Researcher: The target is a MoaD/ThiS family protein from a Nitrososphaeria archaeon.

Target sequence: MGNNLIRLRIVGITDHTIERIHNISSESSLYDILKEVLKDQRNMLNYISEKLLDGRLLLIINGLSVYRFSDLRSITVKPGDEVAILPVVFGGCKQL

Starting minibinder sequence: SYKTDADYLRDVEPRLKRMKRRGDDTRGLIGRFLMVLSLMPPKEREEFEREHGDFIEEVRRDLQ

In silico complex, binder last:
Amino acid sequence: MGNNLIRLRIVGITDHTIERIHNISSESSLYDILKEVLKDQRNMLNYISEKLLDGRLLLIINGLSVYRFSDLRSITVKPGDEVAILPVVFGGCKQL
Amino acid sequence: SYKTDADYLRDVEPRLKRMKRRGDDTRGLIGRFLMVLSLMPPKEREEFEREHGDFIEEVRRDLQ
Repeated sequence: MGNNLIRLRIVGITDHTIERIHNISSESSLYDILKEVLKDQRNMLNYISEKLLDGRLLLIINGLSVYRFSDLRSITVKPGDEVAILPVVFGGCKQL
Repeated sequence: SYKTDADYLRDVEPRLKRMKRRGDDTRGLIGRFLMVLSLMPPKEREEFEREHGDFIEEVRRDLQ
């Protein structure tokens, strides 16, 4: 596991999975990392931010669902974390 | 961050009410509310349901 890295996957929002390995030296805000990774895709950043808060997207950190938040800036990640963002599917599957 | 599922749901409730007043799509957050309620520890859930029963009934009606 990388000590100065996080691994980020964004699944099912576009026609391909977005995978990024991002350098971080210490505990950082997830929102700030997303803002940097998606700096050329502001509409996607806004969509992800809105839909994480309103229950349309799941946030998984190190295999565990993170749902108890009201502000994306309050979520922190540390070096070595693995982060996944994926859609909730209504009518066919339960949330993880 | 919230320490318990009940603390989280206490903040979700007014957000759902505001979204309904604005005409926003509440389906996602309703789904999350009901999922968290179904998964919370039973004694915590019983206490939450006692305190917020009217709102929970409203949320369940909104699904129908």

Modeller: The structures and outcomes here all come from computational predictions of the interface, with nothing measured.

Researcher: What does T4Q do to the starting binder?

Modeller: It is predicted to bind worse. Thr4, in the binder's opening loop, has a backbone hydrogen bond to the target's Arg68, whereas Gln4 makes no steady contact. The pose shifts: binder Tyr2 leaves the target's Phe69 and Ser70 for Val66, and binder Asp11 takes up Ser70. Since the lost bond involves the backbone, threonine may matter by shaping the loop. The starting design remains the reference.

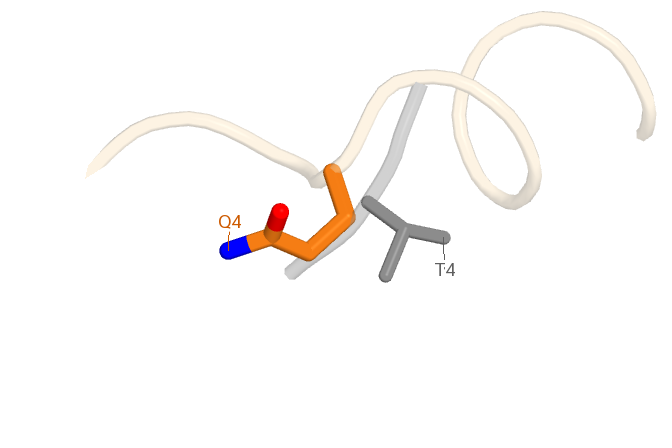
The T4Q swap with the old binder laid onto the new pose, old side chain gray and new orange; target residues, blue in close-ups, are too distant to be drawn here. Only one of the repeated predictions is pictured each time, with dashes for its possible hydrogen bonds; the discussion ignores those that don't recur across predictions.

Researcher: And G31F, in the binder's second helix?

Modeller: Predicted affinity stays about the same. Gly31 has no steady contact, while the new ring rests against the target's Phe90 and Leu96. That is a reasonable hydrophobic match, so the contacts don't explain the lack of benefit. The swap is left behind.

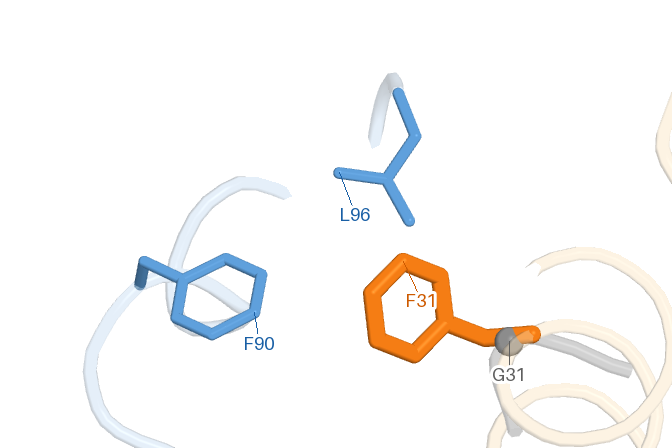
The G31F swap beside the target's Phe90 and Leu96.

Researcher: What about M35L, a turn further along?

Modeller: This design is predicted to bind worse. The binder's Met35 lies against the target's Gln95, but with leucine the complex has no reliable pose from which to read contacts. Leucine is hydrophobic too, so the reach and flexibility of methionine's unbranched chain may be what counts.

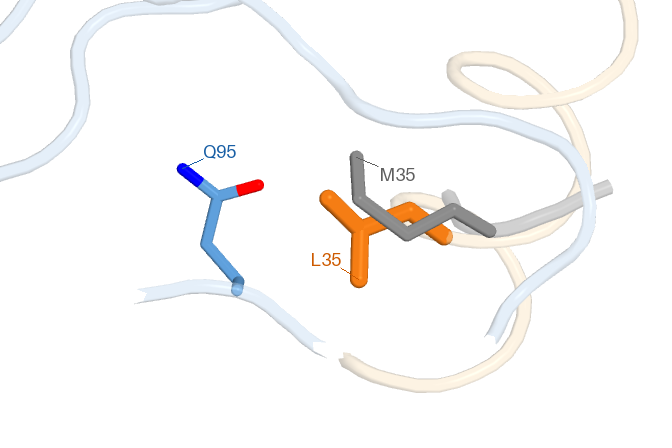
The M35L swap with the target's Gln95.

Researcher: How does M35T compare?

Modeller: Predicted affinity falls sharply against the reference, and the pose is again uncertain. Threonine is shorter still, more polar and less comfortable in a helix. Both swaps fit the idea that the binder needs a long, pliable side chain here to reach the target near Gln95. Met35 stays.

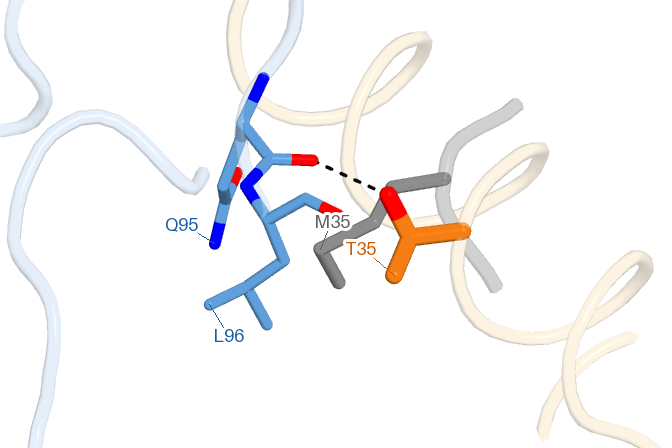
The M35T swap with the target's Gln95 and Leu96.

Researcher: What happens with L29K?

Modeller: The binder is predicted to bind far worse. Its Leu29, early in the second helix, leans on the target's Asp54, and their backbones share a hydrogen bond. A lysine might seem a natural partner for aspartate, but no dependable pose emerges. Leucine's hydrophobic bulk may be needed to seat this end of the helix so that the backbones meet.

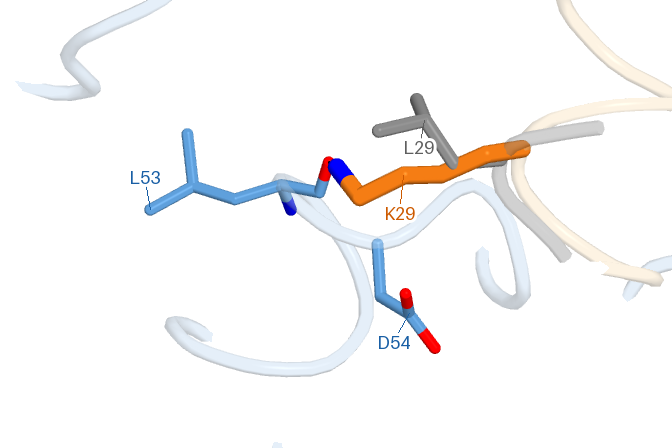
The L29K swap near the target's Leu53 and Asp54.

Researcher: And D5E, in the first helix?

Modeller: Predicted affinity drops steeply. The binder's Asp5 hydrogen-bonds to the target's Tyr67 and forms a salt bridge with Arg68. Glutamate keeps the charge but adds a methylene, and the binder can no longer be placed with confidence. I infer that the carboxylate must sit at just the right distance to serve both partners.

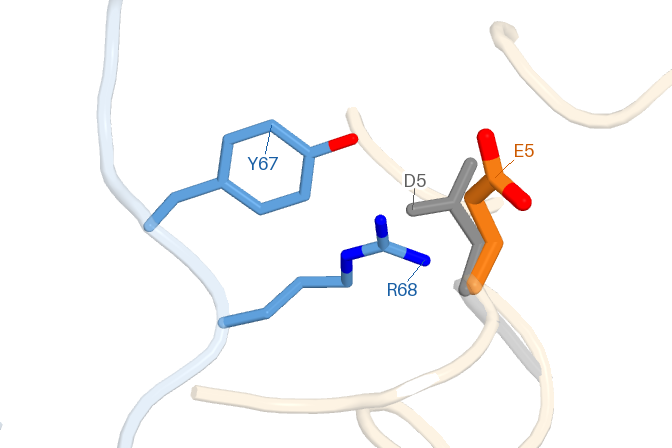
The D5E variant laid onto the earlier pose, with the target's Tyr67 and Arg68.

Researcher: Back in the opening loop, what does T4I give?

Modeller: A large fall in predicted affinity. There is no trustworthy pose, so I can't say what becomes of the backbone bond to the target's Arg68. Isoleucine branches like threonine but lacks its hydroxyl, while glutamine is polar but longer. Together they suggest that the loop favors a small polar side chain. The binder keeps Thr4.

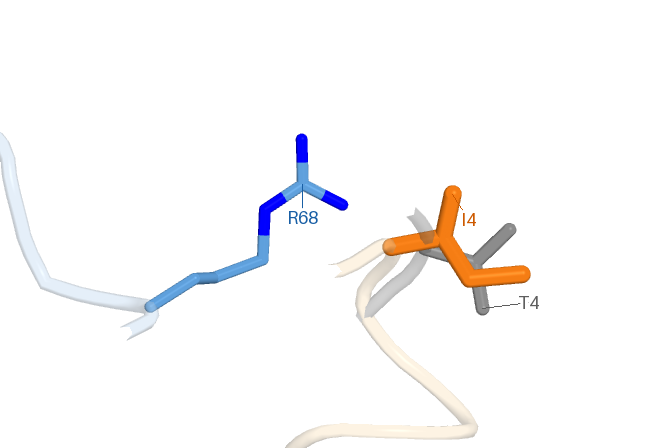
The T4I variant laid onto the earlier pose, with the target's Arg68.

Researcher: What about Y8Q+R32L, with a swap in each of those helices?

Modeller: The pair is predicted to bind much worse, with its placement in doubt. In the reference, binder Tyr8 lies against the target's Tyr67 and Arg68 and hydrogen-bonds to the Tyr67 backbone. Binder Arg32 also touches Tyr67, and bonds to the backbone of the target's Leu52 and Leu57. Glutamine lacks the broad ring, and leucine's side chain cannot donate hydrogen bonds. Either loss could matter, and this design can't separate them.

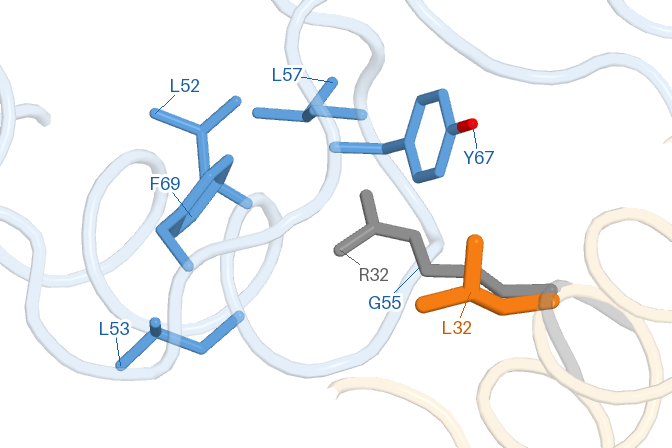
The R32L swap in the variant laid onto the earlier pose, with the target's Leu52, Leu53, Gly55, Leu57, Tyr67 and Phe69.

Researcher: How does D11H fare?

Modeller: Predicted affinity rises, and this becomes the reference. Neither aspartate nor histidine at this first-helix position touches the target steadily. Elsewhere, binder Tyr2 gains a backbone-to-backbone hydrogen bond with the target's Arg68, and binder Arg15 trades its bond to the backbone of the target's Leu53 for a salt bridge with Asp54. The effect looks indirect, perhaps because removing a negative charge a turn away frees Arg15 to pair with the target.

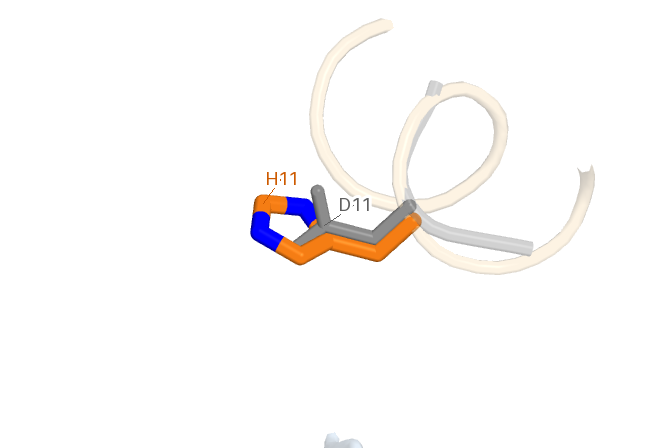
The D11H swap, with no target residue near enough to be drawn.

Researcher: With His11 in place, what does R15V do?

Modeller: It is predicted to bind far worse. Arg15 reaches from the binder's first helix to lie against the target's Leu53 and pair with Asp54, whereas Val15 has no lasting contact. The site appears to need both length and positive charge, and valine offers neither. Arg15 is retained.

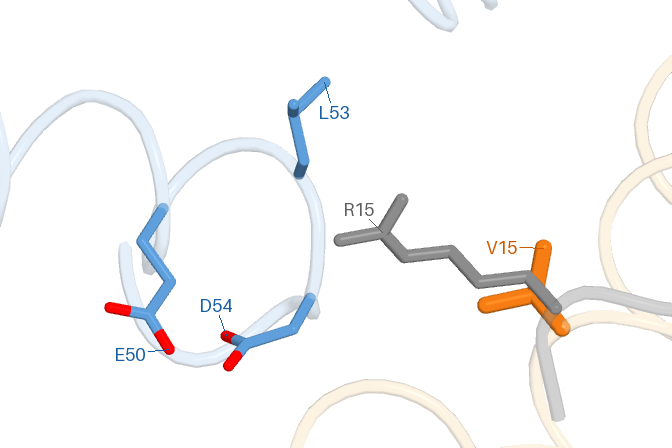
The R15V swap with the target's Glu50, Leu53 and Asp54.

Researcher: And Y2F+K3H in the opening loop?

Modeller: This design is predicted to bind better and takes over as the reference. Phe2 keeps tyrosine's fit against the target's Arg68, Phe69 and Ser70 and the backbone pairing with Arg68, though the hydrogen bond to Ser70 and a further backbone bond to Arg68 go. His3 holds Arg68 through a backbone bond, as Lys3 does.

Further off, binder Arg15 adds a salt bridge to the target's Glu50, binder Met35 meets the target's Leu96, and binder Tyr8 loses its bond to the target's Tyr67 backbone. The hydroxyl at position 2 seems dispensable, but neither swap can be credited alone.

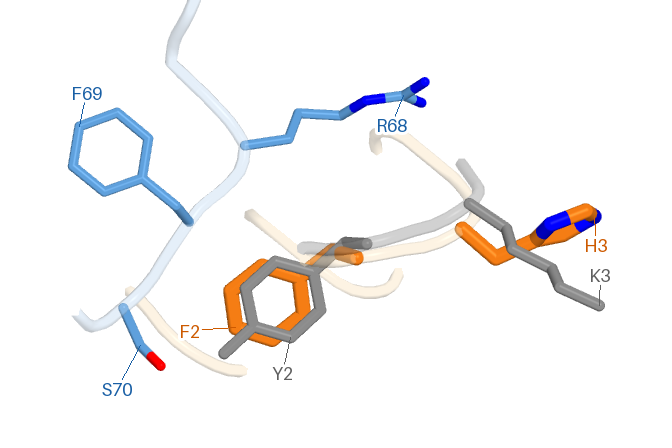
The Y2F+K3H swaps with the target's Arg68, Phe69 and Ser70.

Researcher: What comes of G28F, near the start of the second helix?

Modeller: Predicted affinity goes up, making this the new reference. The binder's Gly28 only grazes the target's Asp54, Gly55 and Arg56. Phe28 settles against Gly55 and Arg56 and extends to Val88 and Phe90, although binder Arg32 loses its packing on the target's Tyr67. The ring probably fills space that glycine leaves empty, covering hydrophobic surface and the flank of the arginine.

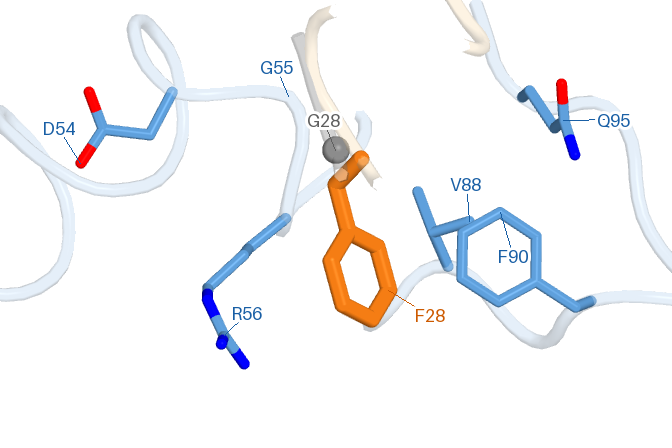
The G28F swap with the target's Asp54, Gly55, Arg56, Val88, Phe90 and Gln95.

Researcher: On that reference, what about G31F+L39N?

Modeller: Predicted binding hardly changes. In the binder's second helix, Gly31 just brushes the target's Gln95, and Leu39 does the same with Leu96. Phe31 now touches the target's Phe90, while Asn39 has no steady partner. Both positions may be peripheral, though a gain and a loss could also cancel. Neither swap is kept.

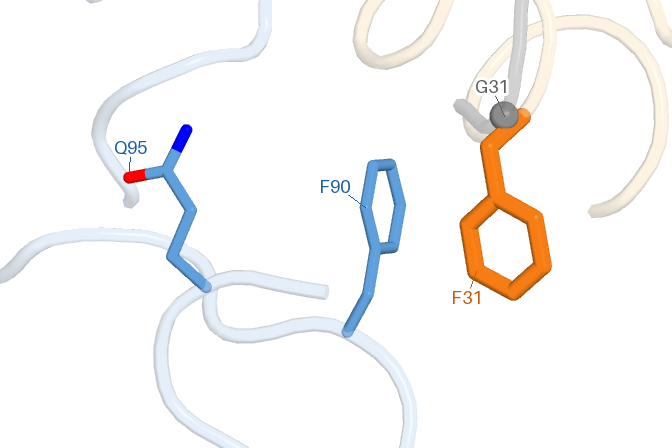
The G31F swap from G31F+L39N, with the target's Phe90 and Gln95.

Researcher: And P14E+G31F?

Modeller: Predicted affinity is level with the reference, which stands. Position 14, in the binder's first helix, has no steady target contact as proline or glutamate, and this time Phe31 has none either. Binder Arg15 regains its hydrogen bond to the backbone of the target's Leu53. Phe31's partners vary from design to design, which suggests that the ring has no well-defined pocket.

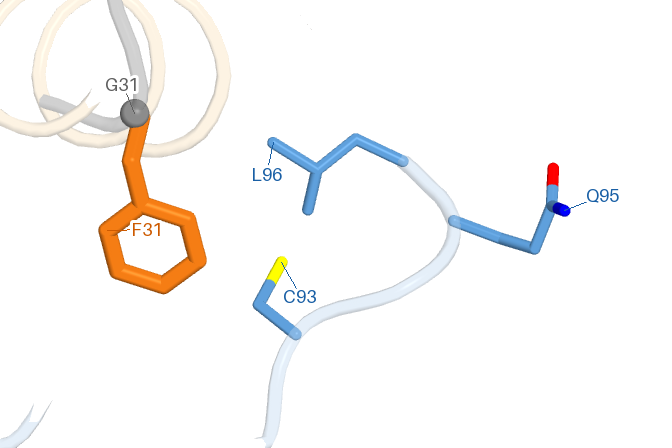
The G31F swap from P14E+G31F, with the target's Cys93, Gln95 and Leu96.

Researcher: What is the result of H3W+R15W?

Modeller: Predicted affinity falls a long way, and no convincing pose is found. In the reference, binder His3 has its backbone bond to the target's Arg68, and binder Arg15 bridges to the target's Glu50 and Asp54 while resting on Leu53. Tryptophan cannot form those salt bridges, which fits the result with valine, but a bulky ring at position 3 could also disturb the loop. Both swaps are dropped.

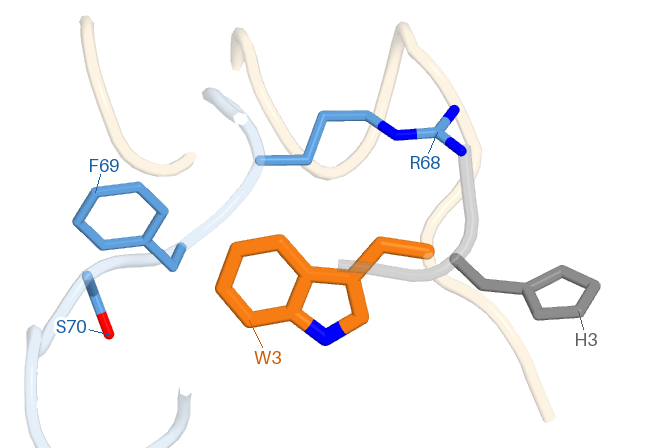
The H3W swap in the variant laid onto the earlier pose, with the target's Arg68, Phe69 and Ser70.

Researcher: How about F28P?

Modeller: It is predicted to bind worse. The binder's Pro28 still touches the target's Arg56 but gives up Gly55, Val88 and Phe90. Binder Arg32 returns to the target's Tyr67, evidently without making up the difference. Like glycine, proline seems too small to span this patch, so Phe28 stays.

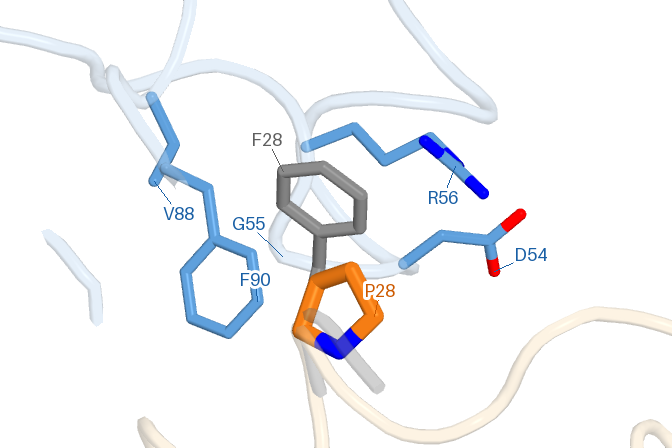
The F28P swap with the target's Asp54, Gly55, Arg56, Val88 and Phe90.

Researcher: Which design is best overall?

Modeller: The one carrying Y2F+K3H+D11H+G28F. It has a confidently modelled interface, in which binder His11 now touches the target's Ser70, and it is predicted to bind far better than the start.

Final sequence: SFHTDADYLRHVEPRLKRMKRRGDDTRFLIGRFLMVLSLMPPKEREEFEREHGDFIEEVRRDLQ

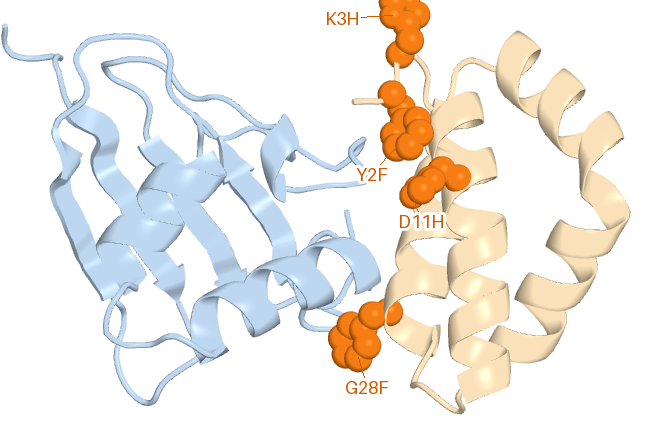
The whole final complex, with the target pale blue, the binder pale orange and side chains that differ from the start as orange spheres.

Researcher: So what does this target want from a binder?

Modeller: Along the target's loop from Tyr67 to Ser70, the predictions favor a binder with an aromatic ring at position 2, backbone hydrogen bonds to Arg68, a small polar threonine at 4 and a short aspartate at 5. Histidines at 3 and 11 belong to the favored design, though their roles are less clear.

Facing the target's Glu50 and Asp54, they favor a long, positive arginine at binder position 15, with leucine at 29 also against Asp54. A large aromatic at 28 suits the target's Gly55, Arg56, Val88 and Phe90, and a flexible methionine at 35 suits the region of Gln95 and Leu96. The binder's Tyr8 and Arg32 look worth keeping, though they are only changed together.

The predictions argue against lengthening the acid at binder position 5, enlarging 4, removing the charge at 15, putting lysine at 29, shrinking 28 or using a shorter, branched side chain at 35. A ring at 31 brings no predicted gain, even when it adds contacts.